# A nanobody at the acidic surface of a PepSY domain

The starting design is a nanobody (VHH) that rests all three CDR loops against the PepSY domain-containing protein of Paracoccus yeei, covering an acidic loop and a nearby strand.

Target sequence: MKRILLASTLIAFGAPAFADTDPTADQVAKIDEALAAMTCEVDADNIDVENDGSFDLDDVICADGQYDIKLNADFTEKERRKE

Starting nanobody: QVQLQESGGGLVQAGGSLRLSCAASGGTSGIRSVGWFRQAPGKEREFVAASRLISGVTYYADSVRGRFTISRDNAKNTVYLEMNSLKPEDTAVYYCAAQLRLLLDLGPPGDYDFWGQGTQVTVSS

Predicted starting complex, target first:
């Protein structure tokens, strides 16, 4: 009675780890479009992606002042706070 | 590659006016800001004025505030510097420069990615 124990070594290649706080290039482009419609702009380095898919924007420069802005996952404005 | 060309420099009497132009060409869609700088002989290049192209926010050095006005014609991809009430100390080579990245401080010349060749402004007393 031959029992061949095949030990399958499962090599888990981790997917590339994307930092949870950094936006993708596609997200940056969509954020830029949403902000430009409001005459605002932000440095991509000042965009954080939240666990729920929303965005925190720091040091947003608008025609009427500088703000911290939160965007919903669909790129609509959730709130803004003047600095 | 972005190319910037200044024009409108020349000789003017004190109290006079000039308008400088900065024409941009060659892939201009990434430009976030345009700044004007000047350099007099034996001096460091100094900030004069800048404009953010999306928000429209403008900035001026204290030495030119109220005398110089920066503006833009988007259809021509051109930024202007209107210089009024010119003084002999405004004599310099004037450069325009472009930033491809949005930065909070528009003053440091080392933060500009593309530069024009410069145009001479001479203000006689």
């Amino acid at each position: 009675m031959k029992r061949i124990l095949l030990a399958s070594t499962l090599i888990a290649f981790g997917a590339p780890a994307f930092a949870d706080t950094d936006p993708t290039a596609d997200q940056v482009a969509k954020i830029d479009e949403a902000l430009a419609a409001m005459t605002c702009e932000v440095d991509a380095d000042n965009i954080d992606v939240e666990n729920d898919g929303s965005f925190d924007l720091d040091d947003v420069i608008c025609a009427d002042g500088q703000y911290d802005i939160k965007l919903n996952a669909d790129f609509t404005e959730k709130e803004r706070r003047k600095e | 590659q972005v190319q910037l060309q200044e024009s409108g420099g020349g000789l003017v009497q004190a109290g006079g006016s000039l308008r400088l132009s900065c024409a941009a060409s060659g892939g201009t869609s990434g430009i976030r800001s345009v700044g004007w700088f000047r350099q007099a002989p034996g001096k460091e290049r100094e900030f004069v004025a800048a404009s953010r192209l999306i928000s429209g926010v403008t900035y001026y050095a204290d030495s030119v505030r109220g005398r110089f006005t920066i503006s833009r014609d988007n259809a021509k991809n051109t930024v202007y510097l209107e210089m009024n009430s010119l003084k002999p100390e405004d004599t310099a080579v004037y450069y325009c420069a472009a930033q491809l990245r949005l930065l909070l401080d528009l003053g440091p010349p080392g933060d500009y990615d593309f530069w024009g060749q410069g145009t001479q402004v001479t203000v006689s007393s």

Residues are numbered sequentially along each chain, not by an antibody convention. In CDR1, Arg32 forms a salt bridge with target Glu41, which is also touched by Arg52, Ile54 and Ser55 of CDR2. In CDR3, Arg101 pairs with target Asp43 and Asp45, Leu102 lies along the acidic loop, and Leu104 meets target Asp59 and Ile61.

All structures and effects described here are computed predictions, plausible but untested by experiment. Each variant is built on the baseline, the best design so far, and every replacement is in the nanobody.

## CDR2 beside target Glu41

What does p.Ser55Val do? The serine hydrogen-bonds to target Glu41 through both side chain and backbone, and touches target Ile61 and Cys62.

Result: Predicted binding is about the same, and the baseline stays. Valine loses the hydrogen bonds but adds contact with target Thr39 and Cys40. Nanobody Arg32 gains a hydrogen bond to the backbone of target Val42, and nanobody Val57 reaches target Ala63. These gains may offset the loss.

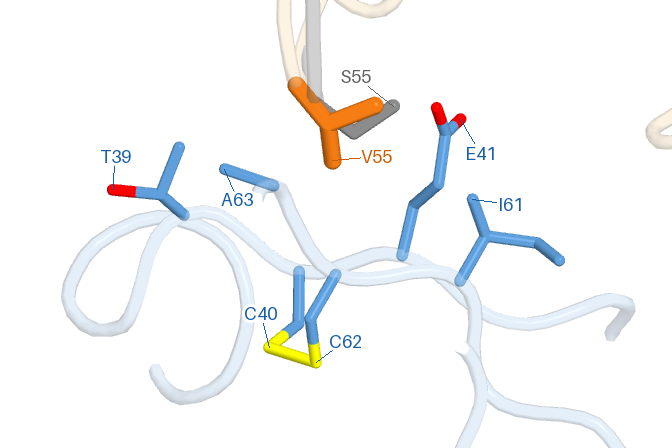
The p.Ser55Val site, with the old side chain in gray, the new one in orange, and target residues including Thr39, Cys40 and Glu41 in blue. Each close-up shows one of several predicted models, with close polar atoms joined by dashes; the text goes by what most predictions agree on, which may be fewer bonds.

What follows from p.Arg52Ile, where the arginine lies against target Glu41 and Ile61?

Result: The replacement is predicted to weaken binding greatly, and no reliable pose emerges. A short, branched side chain probably cannot supply arginine's reach or its positive charge near this acidic surface.

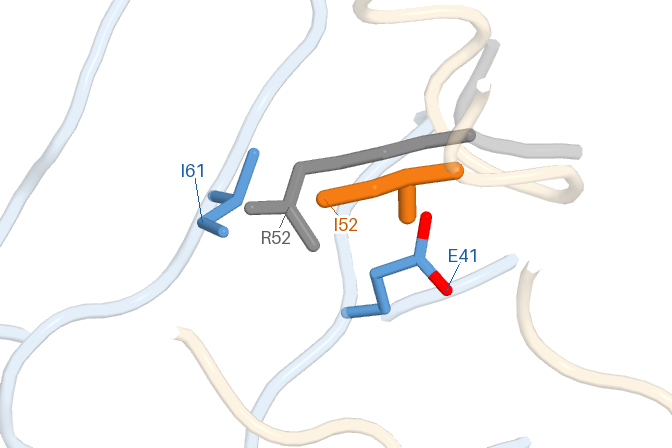
The p.Arg52Ile site beside target Glu41 and Ile61.

## The CDRs along the acidic loop

How do p.Arg32Asp, p.Ile54Phe and p.Arg101Val act together? On the target, the first arginine pairs with Glu41, the isoleucine touches Ala36 and Glu41, and the second arginine pairs with Asp43 and Asp45.

Result: They are expected to reduce affinity sharply, and the nanobody cannot be placed with confidence. Removing two positive charges and adding a negative one plausibly works against the acidic loop, though no single replacement can be blamed.

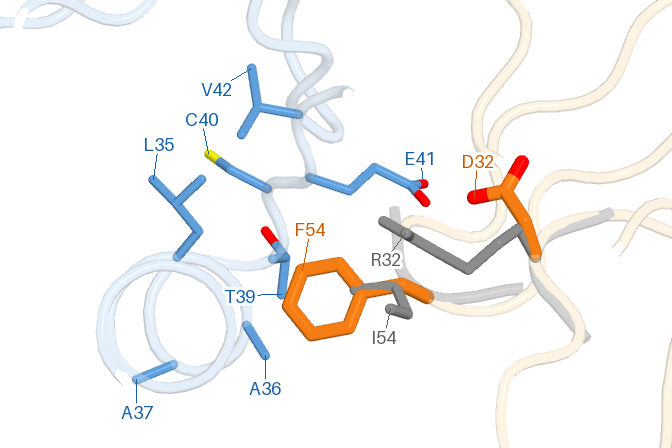
Replacements p.Ile54Phe and p.Arg32Asp, laid onto the baseline pose near target Ala36, Glu41 and Val42.

What about p.Ile54Ser, p.Leu102Arg and p.Leu104His? The old side chains cover, respectively, target Ala36 and Glu41, target Glu41 through Asp43, and target Asp59 and Ile61.

Result: This set is predicted to weaken binding severely, leaving the pose uncertain. Three hydrophobic side chains become polar at once, and the added charge may not repay the lost packing.

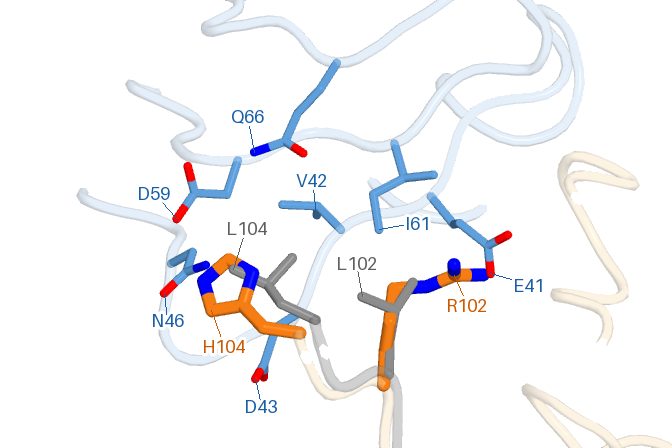
Replacements p.Leu102Arg and p.Leu104His, laid onto the baseline pose near target Glu41, Asp43, Asp59 and Ile61.

## CDR2 between the target helix and strand

What happens with p.Leu53Ile, p.Ile54Lys and p.Ser55Gln? The leucine has no steady target contact, the isoleucine touches target Ala36 and Glu41, and the serine hydrogen-bonds to that glutamate.

Result: The combination is predicted to strengthen binding and becomes the baseline. The pose shifts, and Lys54 forms a salt bridge with Asp32 in the target helix. Gln55 lies along target Thr39 through Glu41 and hydrogen-bonds to the backbone of target Ile61. Elsewhere in the nanobody, Arg32 pairs with target Asp43, Val57 meets target Ala63, and Leu104 meets target Gly65. The lysine's charge pair is a plausible contributor, but its effect is not isolated.

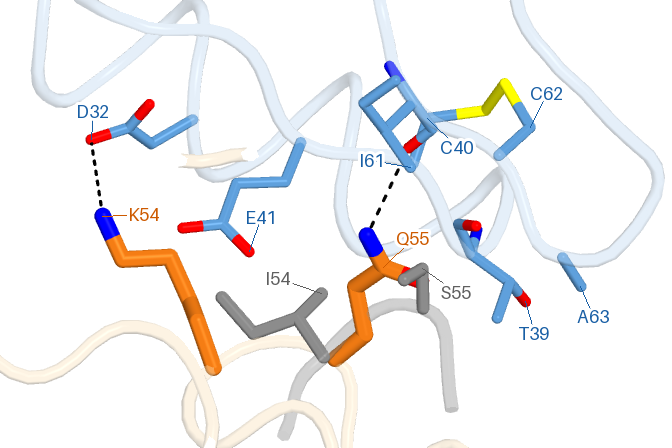
Replacements p.Ser55Gln and p.Ile54Lys with target Asp32, Thr39, Glu41 and Ile61.

What does p.Gln55Ser do in this setting? It restores the original residue where glutamine touches target Thr39 through Glu41 and bonds to the backbone of target Ile61.

Result: Serine is expected to enhance affinity, and it is carried forward with Ile53 and Lys54. It keeps the contacts along the target loop and recovers its hydrogen bonds to target Glu41. That glutamate also gains a backbone hydrogen bond from nanobody Lys54 and contact with nanobody Arg52. A smaller residue probably lets CDR2 settle closer, and the previous gain seems to have come despite the glutamine.

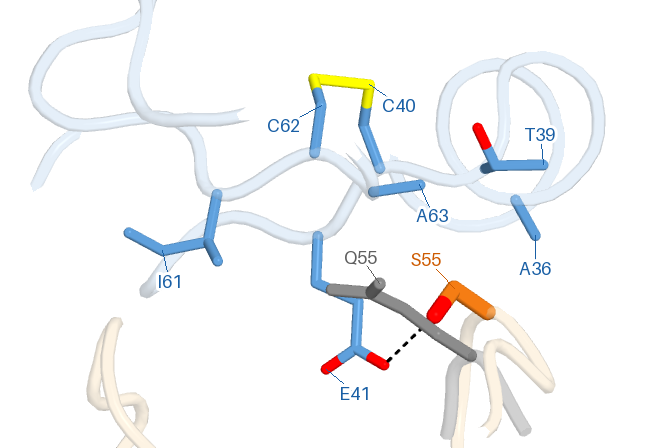
The p.Gln55Ser site with target Thr39, Cys40, Glu41 and Ile61.

## CDR2 and CDR3 around target Ile61

How does a variant with p.Ser55Leu, p.Leu103Arg and p.Leu104Ile fare? The serine hydrogen-bonds to target Glu41, Leu103 grazes target Ile61, and Leu104 rests on target Ile61 and Gly65.

Result: It is predicted to weaken binding and is set aside. Leu55 keeps the packing but not the hydrogen bonds, Arg103 remains peripheral, and Ile104 adds target Gln66. Nanobody Arg52 and Lys54 lose the contacts they had just gained, while nanobody Arg101 pairs with target Asp43 and Asp45. A bulkier residue 55 may unseat CDR2, although the other replacements could contribute.

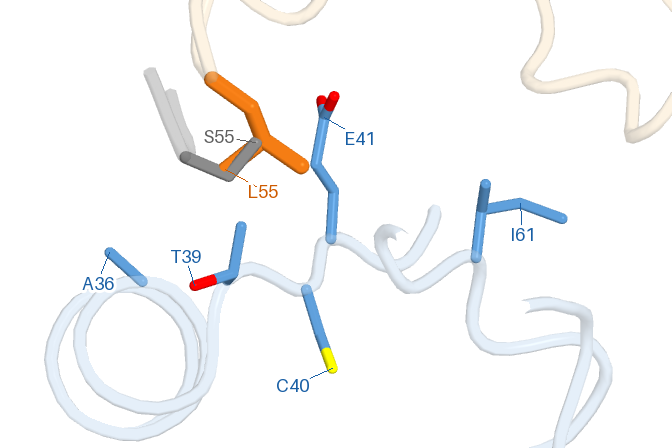
The p.Ser55Leu site with target Thr39, Cys40 and Glu41.

What is the effect of p.Leu102Lys, where the leucine sits against target Glu41, Val42 and Ile61?

Result: Lysine is expected to reduce affinity greatly, and no dependable pose is found. Despite the acids nearby, this spot includes hydrophobic side chains, and burying a charge against them is probably costly.

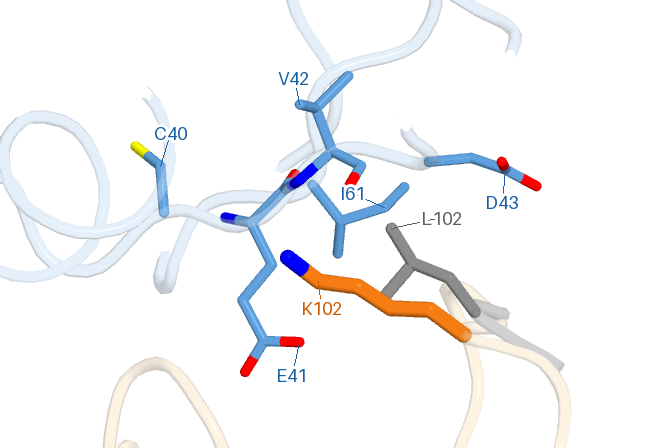
Replacement p.Leu102Lys, laid onto the baseline pose near target Glu41, Val42 and Ile61.

And what if p.Leu102Tyr puts an aromatic ring in place of that same leucine?

Result: This too is predicted to weaken binding greatly. Tyrosine touches target Glu41 through Asp43 but leaves target Ile61, as does nanobody Leu104. Target Glu41 trades its salt bridge with nanobody Arg32 for one with nanobody Arg52 and loses its backbone hydrogen bond from nanobody Lys54. The ring seems to fit only by disturbing its neighbors.

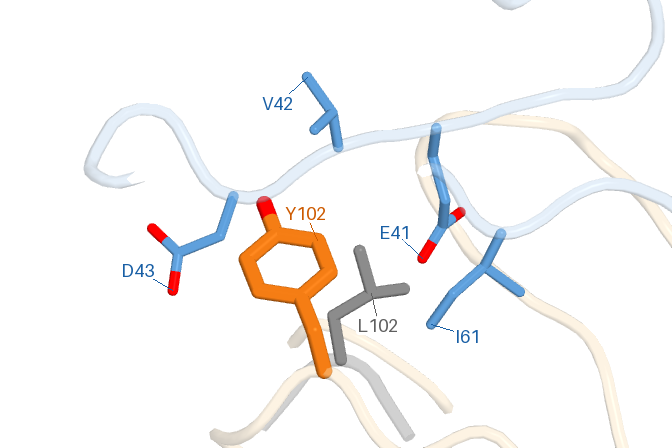
The p.Leu102Tyr site with target Glu41, Val42, Asp43 and Ile61.

What comes of p.Tyr59Trp, at a CDR2 tyrosine that only brushes target Cys62 and Ala63?

Result: Tryptophan is expected to reduce affinity by a large margin. It makes no lasting target contact, nanobody Arg32 loses its salt bridge to target Glu41, and nanobody Ser55 leaves target Cys40. The larger ring may alter how the loops sit, but its own contacts do not explain so large an effect.

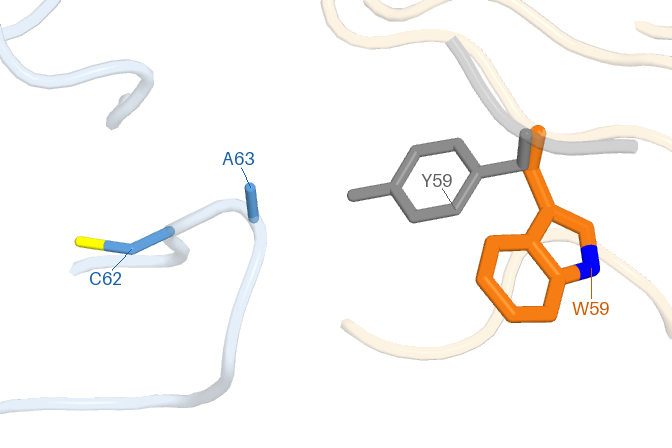
The p.Tyr59Trp site with target Cys62 and Ala63.

How does p.Leu102Ile behave, exchanging the leucine on target Glu41, Val42 and Ile61 for its isomer?

Result: The exchange is predicted to weaken binding sharply. Isoleucine keeps those partners and adds target Asp43. As with tyrosine, however, target Glu41 switches its salt bridge from nanobody Arg32 to Arg52, and here it loses contact with nanobody Lys54 altogether. Branching next to the backbone may spoil the fit, suggesting that shape matters as well as hydrophobicity.

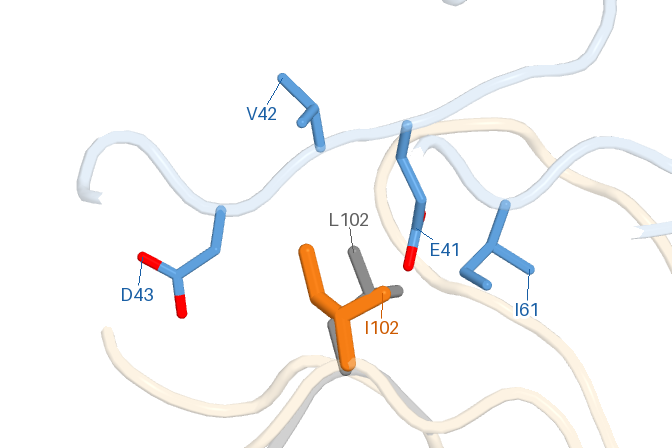
The p.Leu102Ile site with target Glu41, Val42, Asp43 and Ile61.

## CDR1 facing target Glu41 and Asp43

What do p.Arg32Tyr, p.Tyr59Phe and p.Leu103Ile do together? The arginine pairs with target Glu41, the tyrosine skims target Cys62 and Ala63, and the leucine lightly touches target Ile61.

Result: Together they are expected to reduce affinity. Tyr32 contacts and hydrogen-bonds to target Asp43 in place of the salt bridge, while Phe59 and Ile103 have no steady target partner. The cost could come from any of the three.

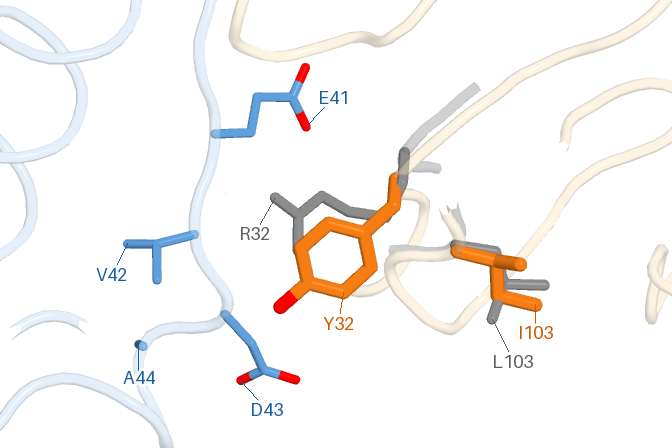
Replacements p.Arg32Tyr and p.Leu103Ile with target Glu41 through Ala44.

What happens when p.Arg32Lys changes the positive side chain that pairs with target Glu41?

Result: Lysine is predicted to weaken binding. It hardly reaches the glutamate, and the salt bridge disappears. Shorter and without arginine's broad, flat tip, it apparently gives up one interaction without finding another.

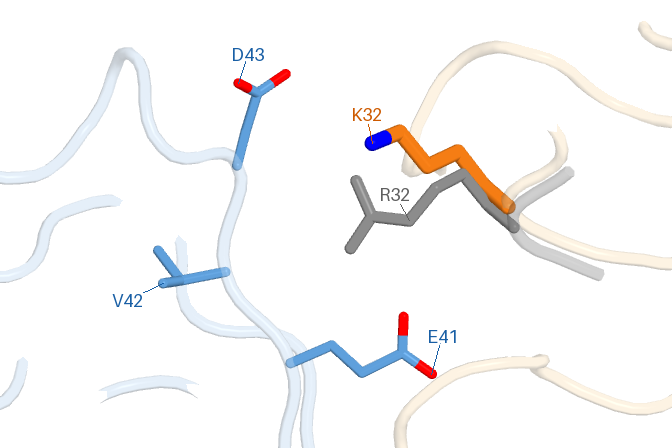
The p.Arg32Lys site with target Glu41, Val42 and Asp43.

How does p.Arg32Phe compare, with an uncharged ring replacing that partner of target Glu41?

Result: Expected affinity is essentially unchanged, and the baseline keeps arginine. Phenylalanine lies against target Asp43, which may compensate for the missing salt bridge. Taken with lysine, this suggests that making good contact matters more here than charge alone.

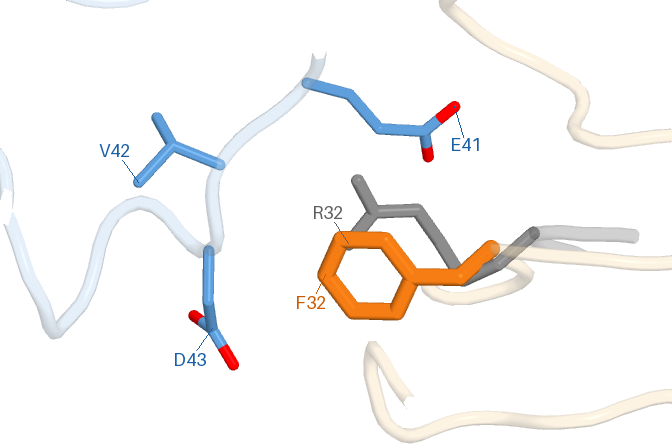
The p.Arg32Phe site with target Glu41, Val42 and Asp43.

## The bases of CDR3 and CDR2

What does p.Gln99Ile do, at a CDR3 glutamine with no steady target contact?

Result: It is predicted to strengthen binding and joins the baseline. Isoleucine has no steady target contact either, so the contacts do not explain the gain. It might help hold CDR3 in a suitable shape.

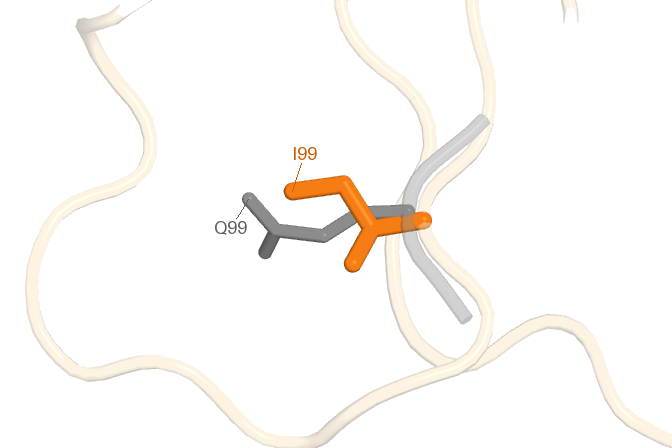
The p.Gln99Ile site, with no target residue near enough to be drawn.

What is the effect of p.Arg52Glu, where the arginine now rests against target Glu41?

Result: The charge reversal is expected to reduce affinity greatly, and no trustworthy pose remains. Repulsion from target Glu41 is likely. Since neutral isoleucine also fares badly here, losing arginine's own charge or reach probably matters too.

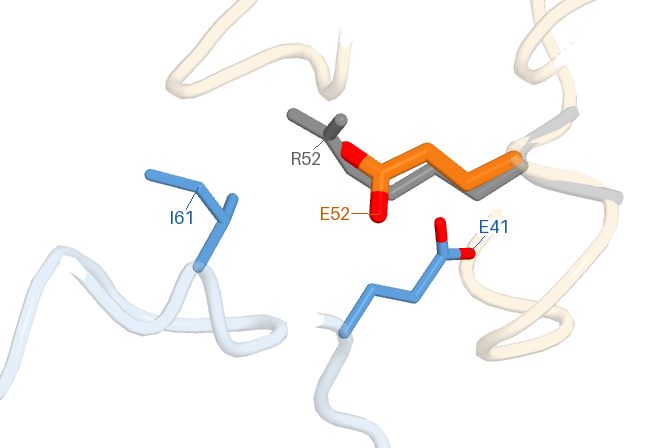
Replacement p.Arg52Glu, laid onto the baseline pose beside target Glu41 and Ile61.

## The whole interface

The best design carries p.Leu53Ile, p.Ile54Lys and p.Gln99Ile. Together they are predicted to strengthen binding greatly over the start, and the interface is modelled with confidence.

Final nanobody: QVQLQESGGGLVQAGGSLRLSCAASGGTSGIRSVGWFRQAPGKEREFVAASRIKSGVTYYADSVRGRFTISRDNAKNTVYLEMNSLKPEDTAVYYCAAILRLLLDLGPPGDYDFWGQGTQVTVSS

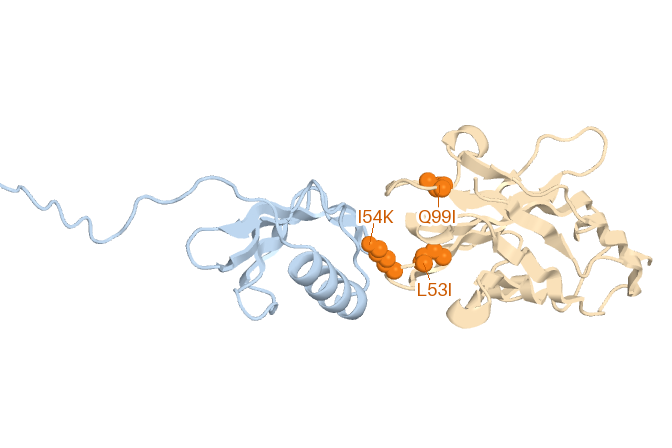
The final complex, with the target in pale blue, the nanobody in pale orange and the side chains that differ from the start as orange spheres.

The predictions favor a binder that surrounds target Glu41. In CDR2 that means a long, positive Arg52 and a small residue at 55, where serine supplies hydrogen bonds and valine does about as well in the starting design. Lys54 extends the interface to target Asp32, although its benefit cannot be separated from that of Ile53. In CDR1, arginine or phenylalanine suits position 32 better than lysine.

Beside these polar contacts, the predictions favor hydrophobic packing: Leu102 on target Val42 and Ile61, Leu104 on target Ile61 and Gly65, and Val57 on target Thr39 and Ala63. Nanobody Ile99 and Tyr59 are preferred despite little or no direct contact. The changes to avoid are an acidic or short hydrophobic residue at 52, a long side chain at 55, tryptophan at 59, and any tested substitute for Leu102, even isoleucine.